# Minibinder mutations against an Actinomadura MmcQ/YjbR family protein

The binder covered a patch of strands and flanking loops on an MmcQ/YjbR family DNA-binding protein from Actinomadura. This surface combined aromatic and leucine side chains with histidines and charged residues, and the 78-residue minibinder met it with two helices and a long loop.

Target sequence: MSREMVVLSRQQPDLAVLPELVASASGTDLKVGGPYVFDAQDRLLLHVREPVLVTVPGEVQRLLGLPIEEPVWWVELHAATDPAEAERIARHCADAFAAQHDGTVWSESGK

Starting binder: MRARLLELLEMLAEAALKDPDNKEIRRAFYRVMVVLRRQGVDFSGGNFDPEAYVDPEDYAGFTEESAGEIFRRFFERV

Co-folded model of the target and the binder:
Amino acid sequence: MSREMVVLSRQQPDLAVLPELVASASGTDLKVGGPYVFDAQDRLLLHVREPVLVTVPGEVQRLLGLPIEEPVWWVELHAATDPAEAERIARHCADAFAAQHDGTVWSESGK
Amino acid sequence: MRARLLELLEMLAEAALKDPDNKEIRRAFYRVMVVLRRQGVDFSGGNFDPEAYVDPEDYAGFTEESAGEIFRRFFERV
């Protein structure tokens, strides 16, 4: 099962910064193509899905249990089940997106 | 065809994330990605070049039937 994280932010995320975020997380061996991050063996490690604006009041509370007022931008990050580096990269990117866009990170595994 | 291929690419991506060492899923993912890139979808950023991983014959003749074959191979059990 892939690992899911959601970034919820007040400002629209700009996925063009993904290569910079990935470089700061791992150094030099990862490759980025659009919303996709690959390792040196060309395995897909991370998929950053297209941002969506959630406008329905109470929807984030219903889906994630977070008391966040809509409208809010929703970005899903899906990480490969292995290697463990995939989850680390996903968490790094999610935290950076949240910091840059006045947002919060939710993760399926526990906050 | 472009919207359908984008959906298929996302399905292949999710399958690859669940089975990262499966070279057949990976090859299919790269094949669809190259087709989309040649139709004008921008996968810019970083140092990635998916055409390095796919023979030209695999994307030059790509059709709706090709997409259907990938779907049946990876997302149907029969």

All structures and outcomes came from computational prediction, not measurement. Every mutation was in the binder, and each variant was built on and compared with the best design so far, called the reference.

## 1. Positions 3, 45 and 78

With glutamate in place of Ala3, proline in place of Gly45 and glutamine in place of Val78, the binder likely ranked above the starting design. Loop residue Gly45 had only grazed the target, whereas proline packed against target Leu15, Ala16, Pro19 and Gly34 and formed a backbone hydrogen bond with Gly34. Positions 3 and 78 made no steady contact before or after. The nonpolar, loop-stiffening ring was a plausible cause, though it was not tested alone. All three mutations were carried forward.

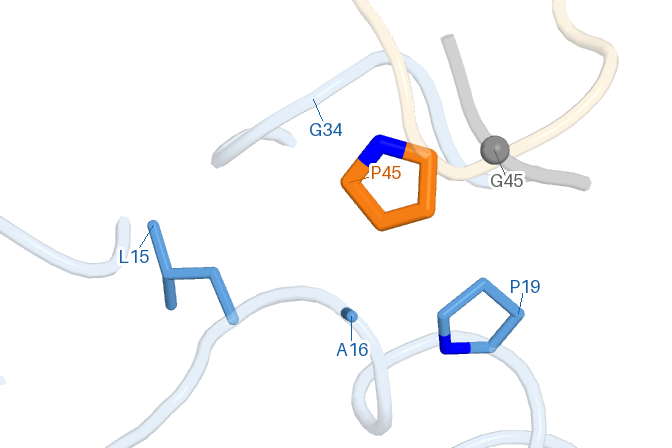
Proline in place of Gly45 near target Leu15, Ala16, Pro19 and Gly34, with old side chains gray, new ones orange and target residues blue. In every panel, a dashed line is a polar contact in that particular model; a bond that most other predictions lack is treated as absent in the text.

## 2. Positions 43, 45 and 53

In the presence of asparagine in place of Phe43, valine in place of Pro45 and arginine in place of Tyr53, predicted binding appeared unaffected. Among these loop residues, Asn43 lost a backbone hydrogen bond to target Gly34, and Val45 retained packing only on target Pro19. Arg53 formed a salt bridge with target Asp42 but sat near the like-charged Lys31. Gains and losses may have cancelled, and the reference stayed.

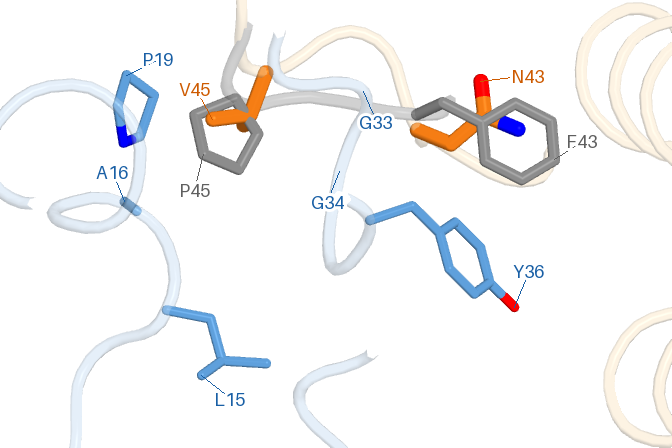
Valine in place of Pro45 and asparagine in place of Phe43, near target Pro19, Gly33 and Gly34.

## 3. Position 13

The variant with methionine in place of Ala13 was compared with the reference, and its predicted binding was judged worse. In the first helix, alanine had packed on target Tyr36. Methionine also reached target Leu44 and His47, but binder Glu14 lost its hydrogen bonds to target His47 and His78, suggesting that the extra bulk disturbed the helix's fit.

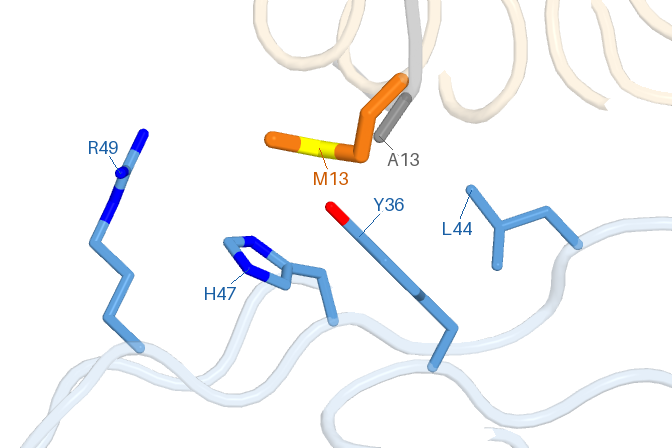
Methionine in place of Ala13, beside target Tyr36, Leu44 and His47.

## 4. Position 48

With isoleucine in place of Phe48, the binder likely ranked alongside the reference. This loop residue still packed on target Lys31 and Phe38, kept its backbone hydrogen bond to Val32, and added packing on Val32 and Gly33. A branched hydrophobe apparently served as well as a ring, but it was not retained.

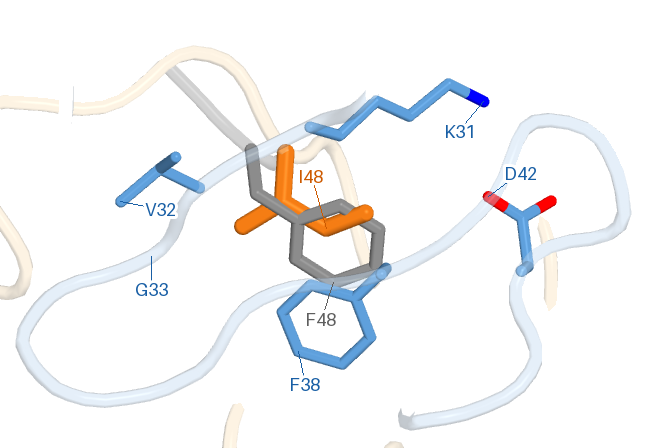
Isoleucine in place of Phe48, among target Lys31, Val32, Gly33 and Phe38.

## 5. Position 14

In the presence of aspartate in place of Glu14, modelled binding appeared unchanged. Glutamate had reached from the first helix to hydrogen-bond with target His47 and His78, while the shorter aspartate only brushed Ser2 and His78. Those bonds therefore seemed dispensable, and their loss alone probably did not explain variant 3. Glu14 stayed.

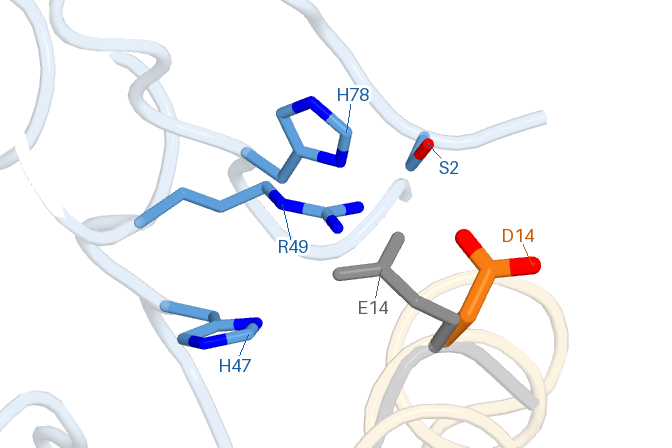
Aspartate in place of Glu14, near target Ser2, His47 and His78.

## 6. Positions 10, 29 and 43

A variant combined leucine in place of Glu10, tryptophan in place of Phe29 and serine in place of Phe43. Its predicted binding was judged far worse. Leu10 gave up packing on target His47 and a salt bridge to Arg49, and Ser43 had no steady contact. In the second helix, Trp29 kept target Tyr36 and Phe38 and added Leu44, but binder Leu9 and Ala13 came off Tyr36. This variant alone could not apportion the blame.

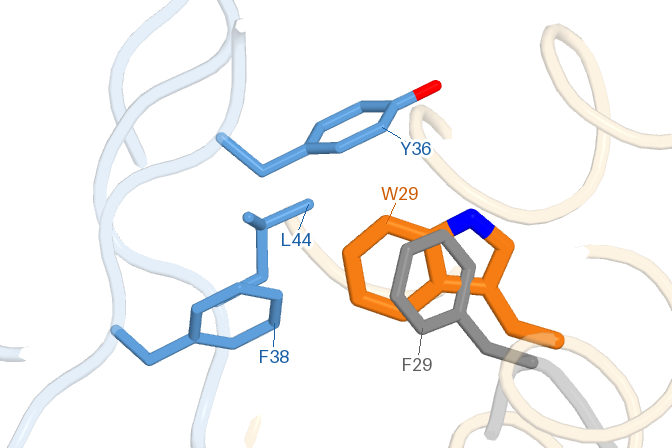
Tryptophan in place of Phe29, with target Tyr36, Phe38 and Leu44.

## 7. Position 29

With only tryptophan in place of Phe29, the binder likely ranked far below the reference, so this mutation could have accounted for the preceding drop. Both rings packed on target Tyr36 and Phe38, and the only loss was binder Tyr30's packing on Phe38. The contacts hardly explained so large an effect, though the bigger ring may have fitted poorly.

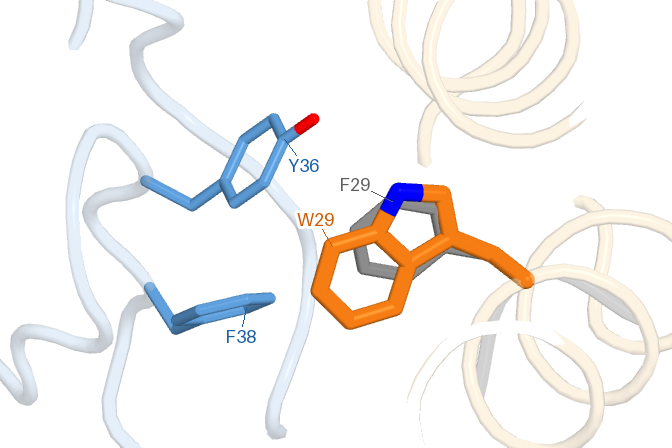
Tryptophan in place of Phe29, against target Tyr36 and Phe38.

## 8. Positions 13, 17 and 29

In the presence of serine in place of Ala13, glutamate in place of Leu17 and tyrosine in place of Phe29, predicted binding appeared greatly diminished. The complex could not be modelled confidently, leaving the new contacts unknown. Leu17, in the first helix, had nestled among target Leu44, Leu45, Leu46, His78 and Ala80. Burying a charge there would be costly, although all three mutations added polarity at nonpolar contacts.

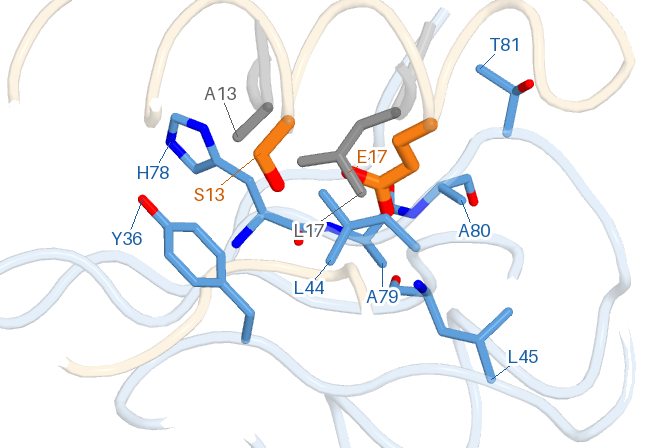
Glutamate in place of Leu17 and serine in place of Ala13, laid onto the reference's pose near target Tyr36, Leu44, Leu45 and His78.

## 9. Position 26

The variant with asparagine in place of Arg26 was set against the reference, and its predicted binding was judged equivalent. Arginine, in the second helix, had packed on target Arg43, whereas asparagine made no steady contact. Packing between like charges may have been worth little. Arg26 remained.

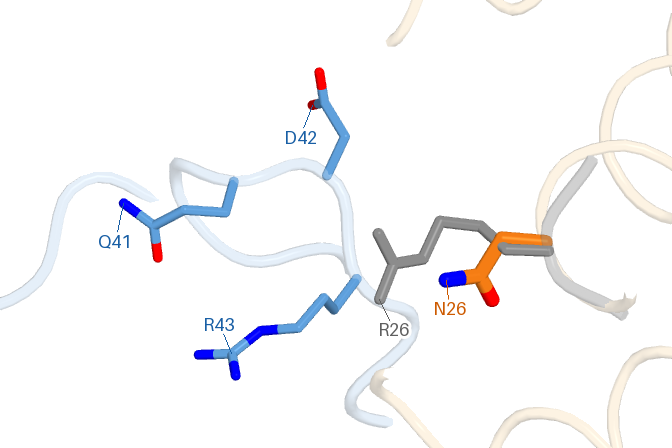
Asparagine in place of Arg26, near target Gln41, Asp42 and Arg43.

## 10. Positions 17, 45 and 53

With alanine in place of both Leu17 and Pro45, and arginine in place of Tyr53, the binder likely ranked far below the reference. Ala17 still held target Ala80 and Thr81 but no longer packed on the leucines or His78. Ala45 kept only its backbone hydrogen bond, and Arg53 again paired with target Asp42. Since variant 2 had tolerated Arg53 and reduced packing at position 45, the space vacated by Leu17 was the leading suspect.

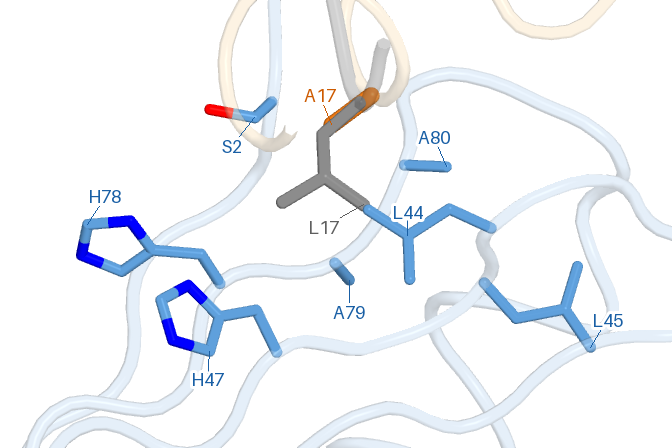
Alanine in place of Leu17, facing target Leu44, Leu45, His78 and Ala80.

## 11. Positions 10, 44 and 45

In the presence of serine in place of Glu10, alanine in place of Ser44 and lysine in place of Pro45, computed binding appeared diminished. Ser10 lost the salt bridge to target Arg49, although binder Glu14 picked one up. Ala44 lost a faint contact with target Gly34, and the flexible, charged Lys45 merely skimmed the patch that proline had covered. Any of these could have contributed.

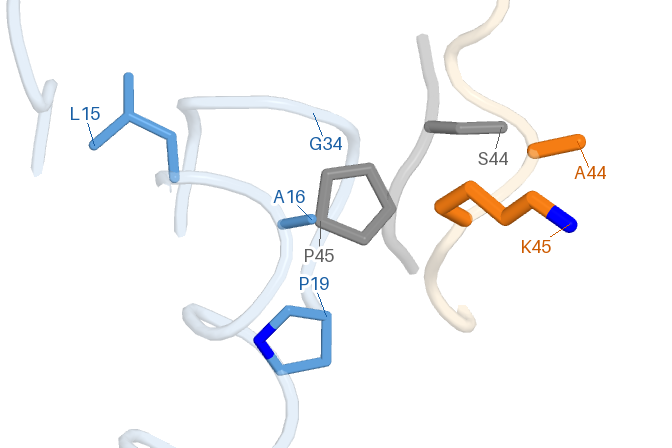
Lysine in place of Pro45 and alanine in place of Ser44, near target Leu15, Ala16, Pro19 and Gly34.

## 12. Positions 46, 47 and 48

A loop variant carried alanine in place of Gly46, methionine in place of Asn47 and tyrosine in place of Phe48. Its predicted binding was judged worse. Position 46 remained marginal, and Tyr48 still packed on target Lys31 and Phe38. However, positions 47 and 48 both lost backbone hydrogen bonds to target Val32, as did Pro45 to Gly34, suggesting looser pairing with the target's strand.

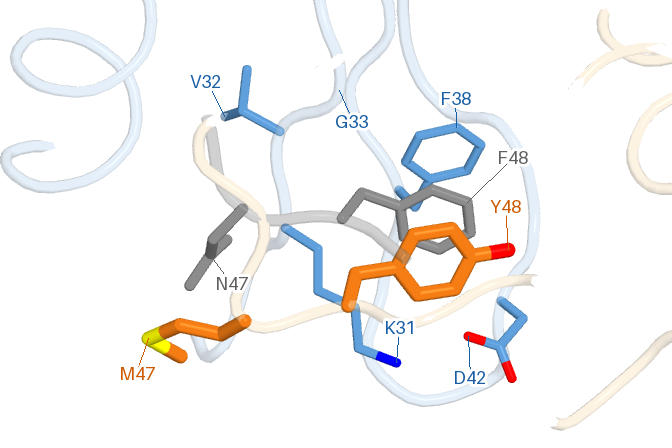
Tyrosine in place of Phe48 and methionine in place of Asn47, near target Lys31, Val32 and Phe38.

## 13. Position 29

With tyrosine in place of Phe29, the binder likely ranked below the reference. Tyrosine kept target Phe38, gained Leu44 and hydrogen-bonded to the backbone of Asp42 and Leu44, but left Tyr36. Taken with tryptophan, this suggested a site that suited phenylalanine better than larger, more polar rings.

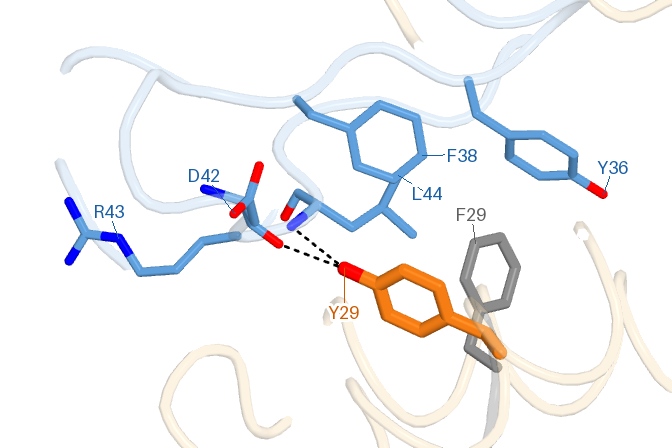
Tyrosine in place of Phe29, among target Tyr36, Phe38, Asp42 and Leu44.

## 14. Position 18

In the presence of glutamate in place of Lys18, predicted binding appeared unaffected. Lysine, in the first helix, had lightly touched target Ser2 and Thr81, while glutamate packed on Met1 and Ser2. Charge seemed unimportant at this peripheral site, and Lys18 was kept.

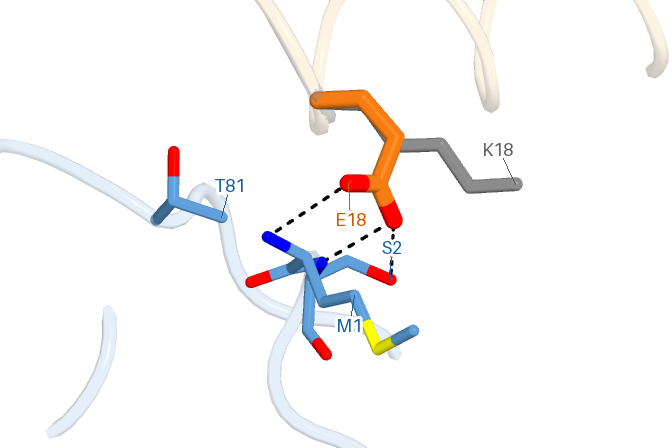
Glutamate in place of Lys18, near target Met1, Ser2 and Thr81.

## 15. Positions 29, 46 and 53

A variant had tryptophan in place of Phe29, tyrosine in place of Gly46 and lysine in place of Tyr53. Its predicted binding was judged worse. Trp29 kept target Tyr36 and Phe38, and Tyr46 gained packing on Gly33. Lys53 traded hydrogen bonds to target Lys31 and Asp42 for a salt bridge to Asp42, with like-charged Lys31 close by. Tryptophan alone had cost more, so the other mutations may have partly compensated.

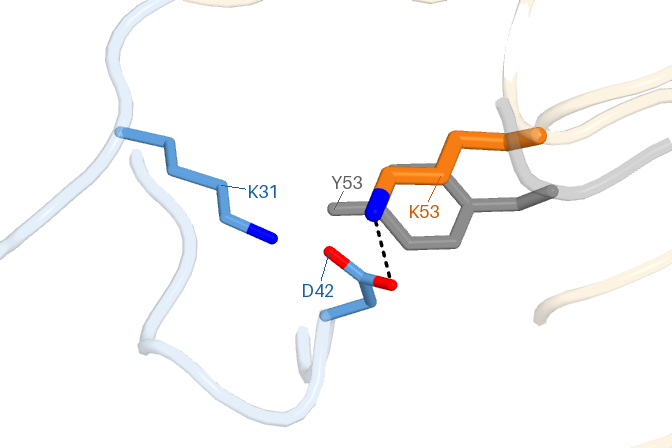
Lysine in place of Tyr53, near target Lys31 and Asp42.

## 16. Position 30

With asparagine in place of Tyr30, the binder likely ranked above the reference. In the second helix, tyrosine had packed on target Phe38 and Asp42 and hydrogen-bonded to the Asp42 backbone. Asparagine simply hydrogen-bonded to Asp42, while binder Arg26 gained a salt bridge to that residue and Tyr53 shifted its hydrogen bond from Asp42 to the target's Gln41 backbone. The smaller side chain may have let polar groups settle better around this loop. The mutation was kept.

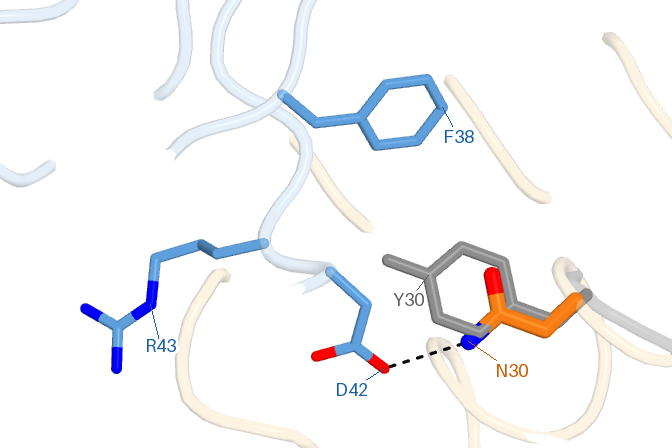
Asparagine in place of Tyr30, with target Phe38, Asp42 and Arg43.

## Final design

Variant 16 was the best overall, carrying Glu3, Asn30, Pro45 and Gln78. It was predicted to bind far better than the starting design, with a confidently modelled interface.

Final binder: MRERLLELLEMLAEAALKDPDNKEIRRAFNRVMVVLRRQGVDFSPGNFDPEAYVDPEDYAGFTEESAGEIFRRFFERQ

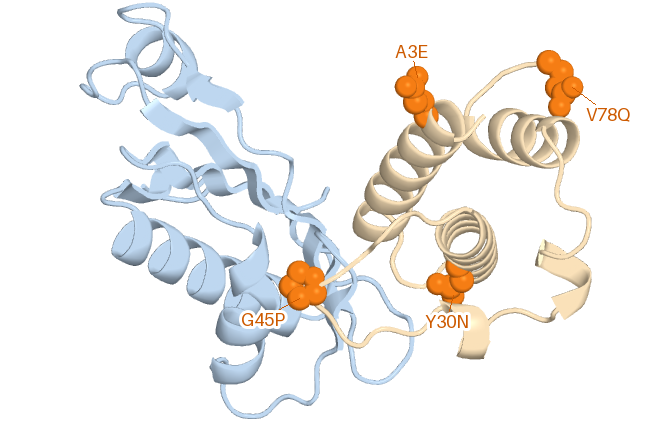
The final complex, with the target pale blue, the binder pale orange and side chains that differ from the start as orange spheres.

## What the target wants

The predictions favored a closely fitted nonpolar core: binder Phe29 on target Tyr36 and Phe38, a small Ala13 over Tyr36, and Leu17 against target Leu44, Leu45, His78 and Ala80. Tryptophan or tyrosine at 29 and methionine at 13 were disfavored on their own. Shrinking or charging position 17 also looked harmful, though it was tested only in combinations.

In the binder's long loop, the predictions favored backbone pairing with target Val32 and Gly34, phenylalanine or isoleucine at 48, and probably proline at 45. Near target Asp42, they preferred the small, polar asparagine to tyrosine at binder position 30. Positions 14, 18 and 26 tolerated the single mutations tried, and extra contacts alone did not reliably improve predicted binding.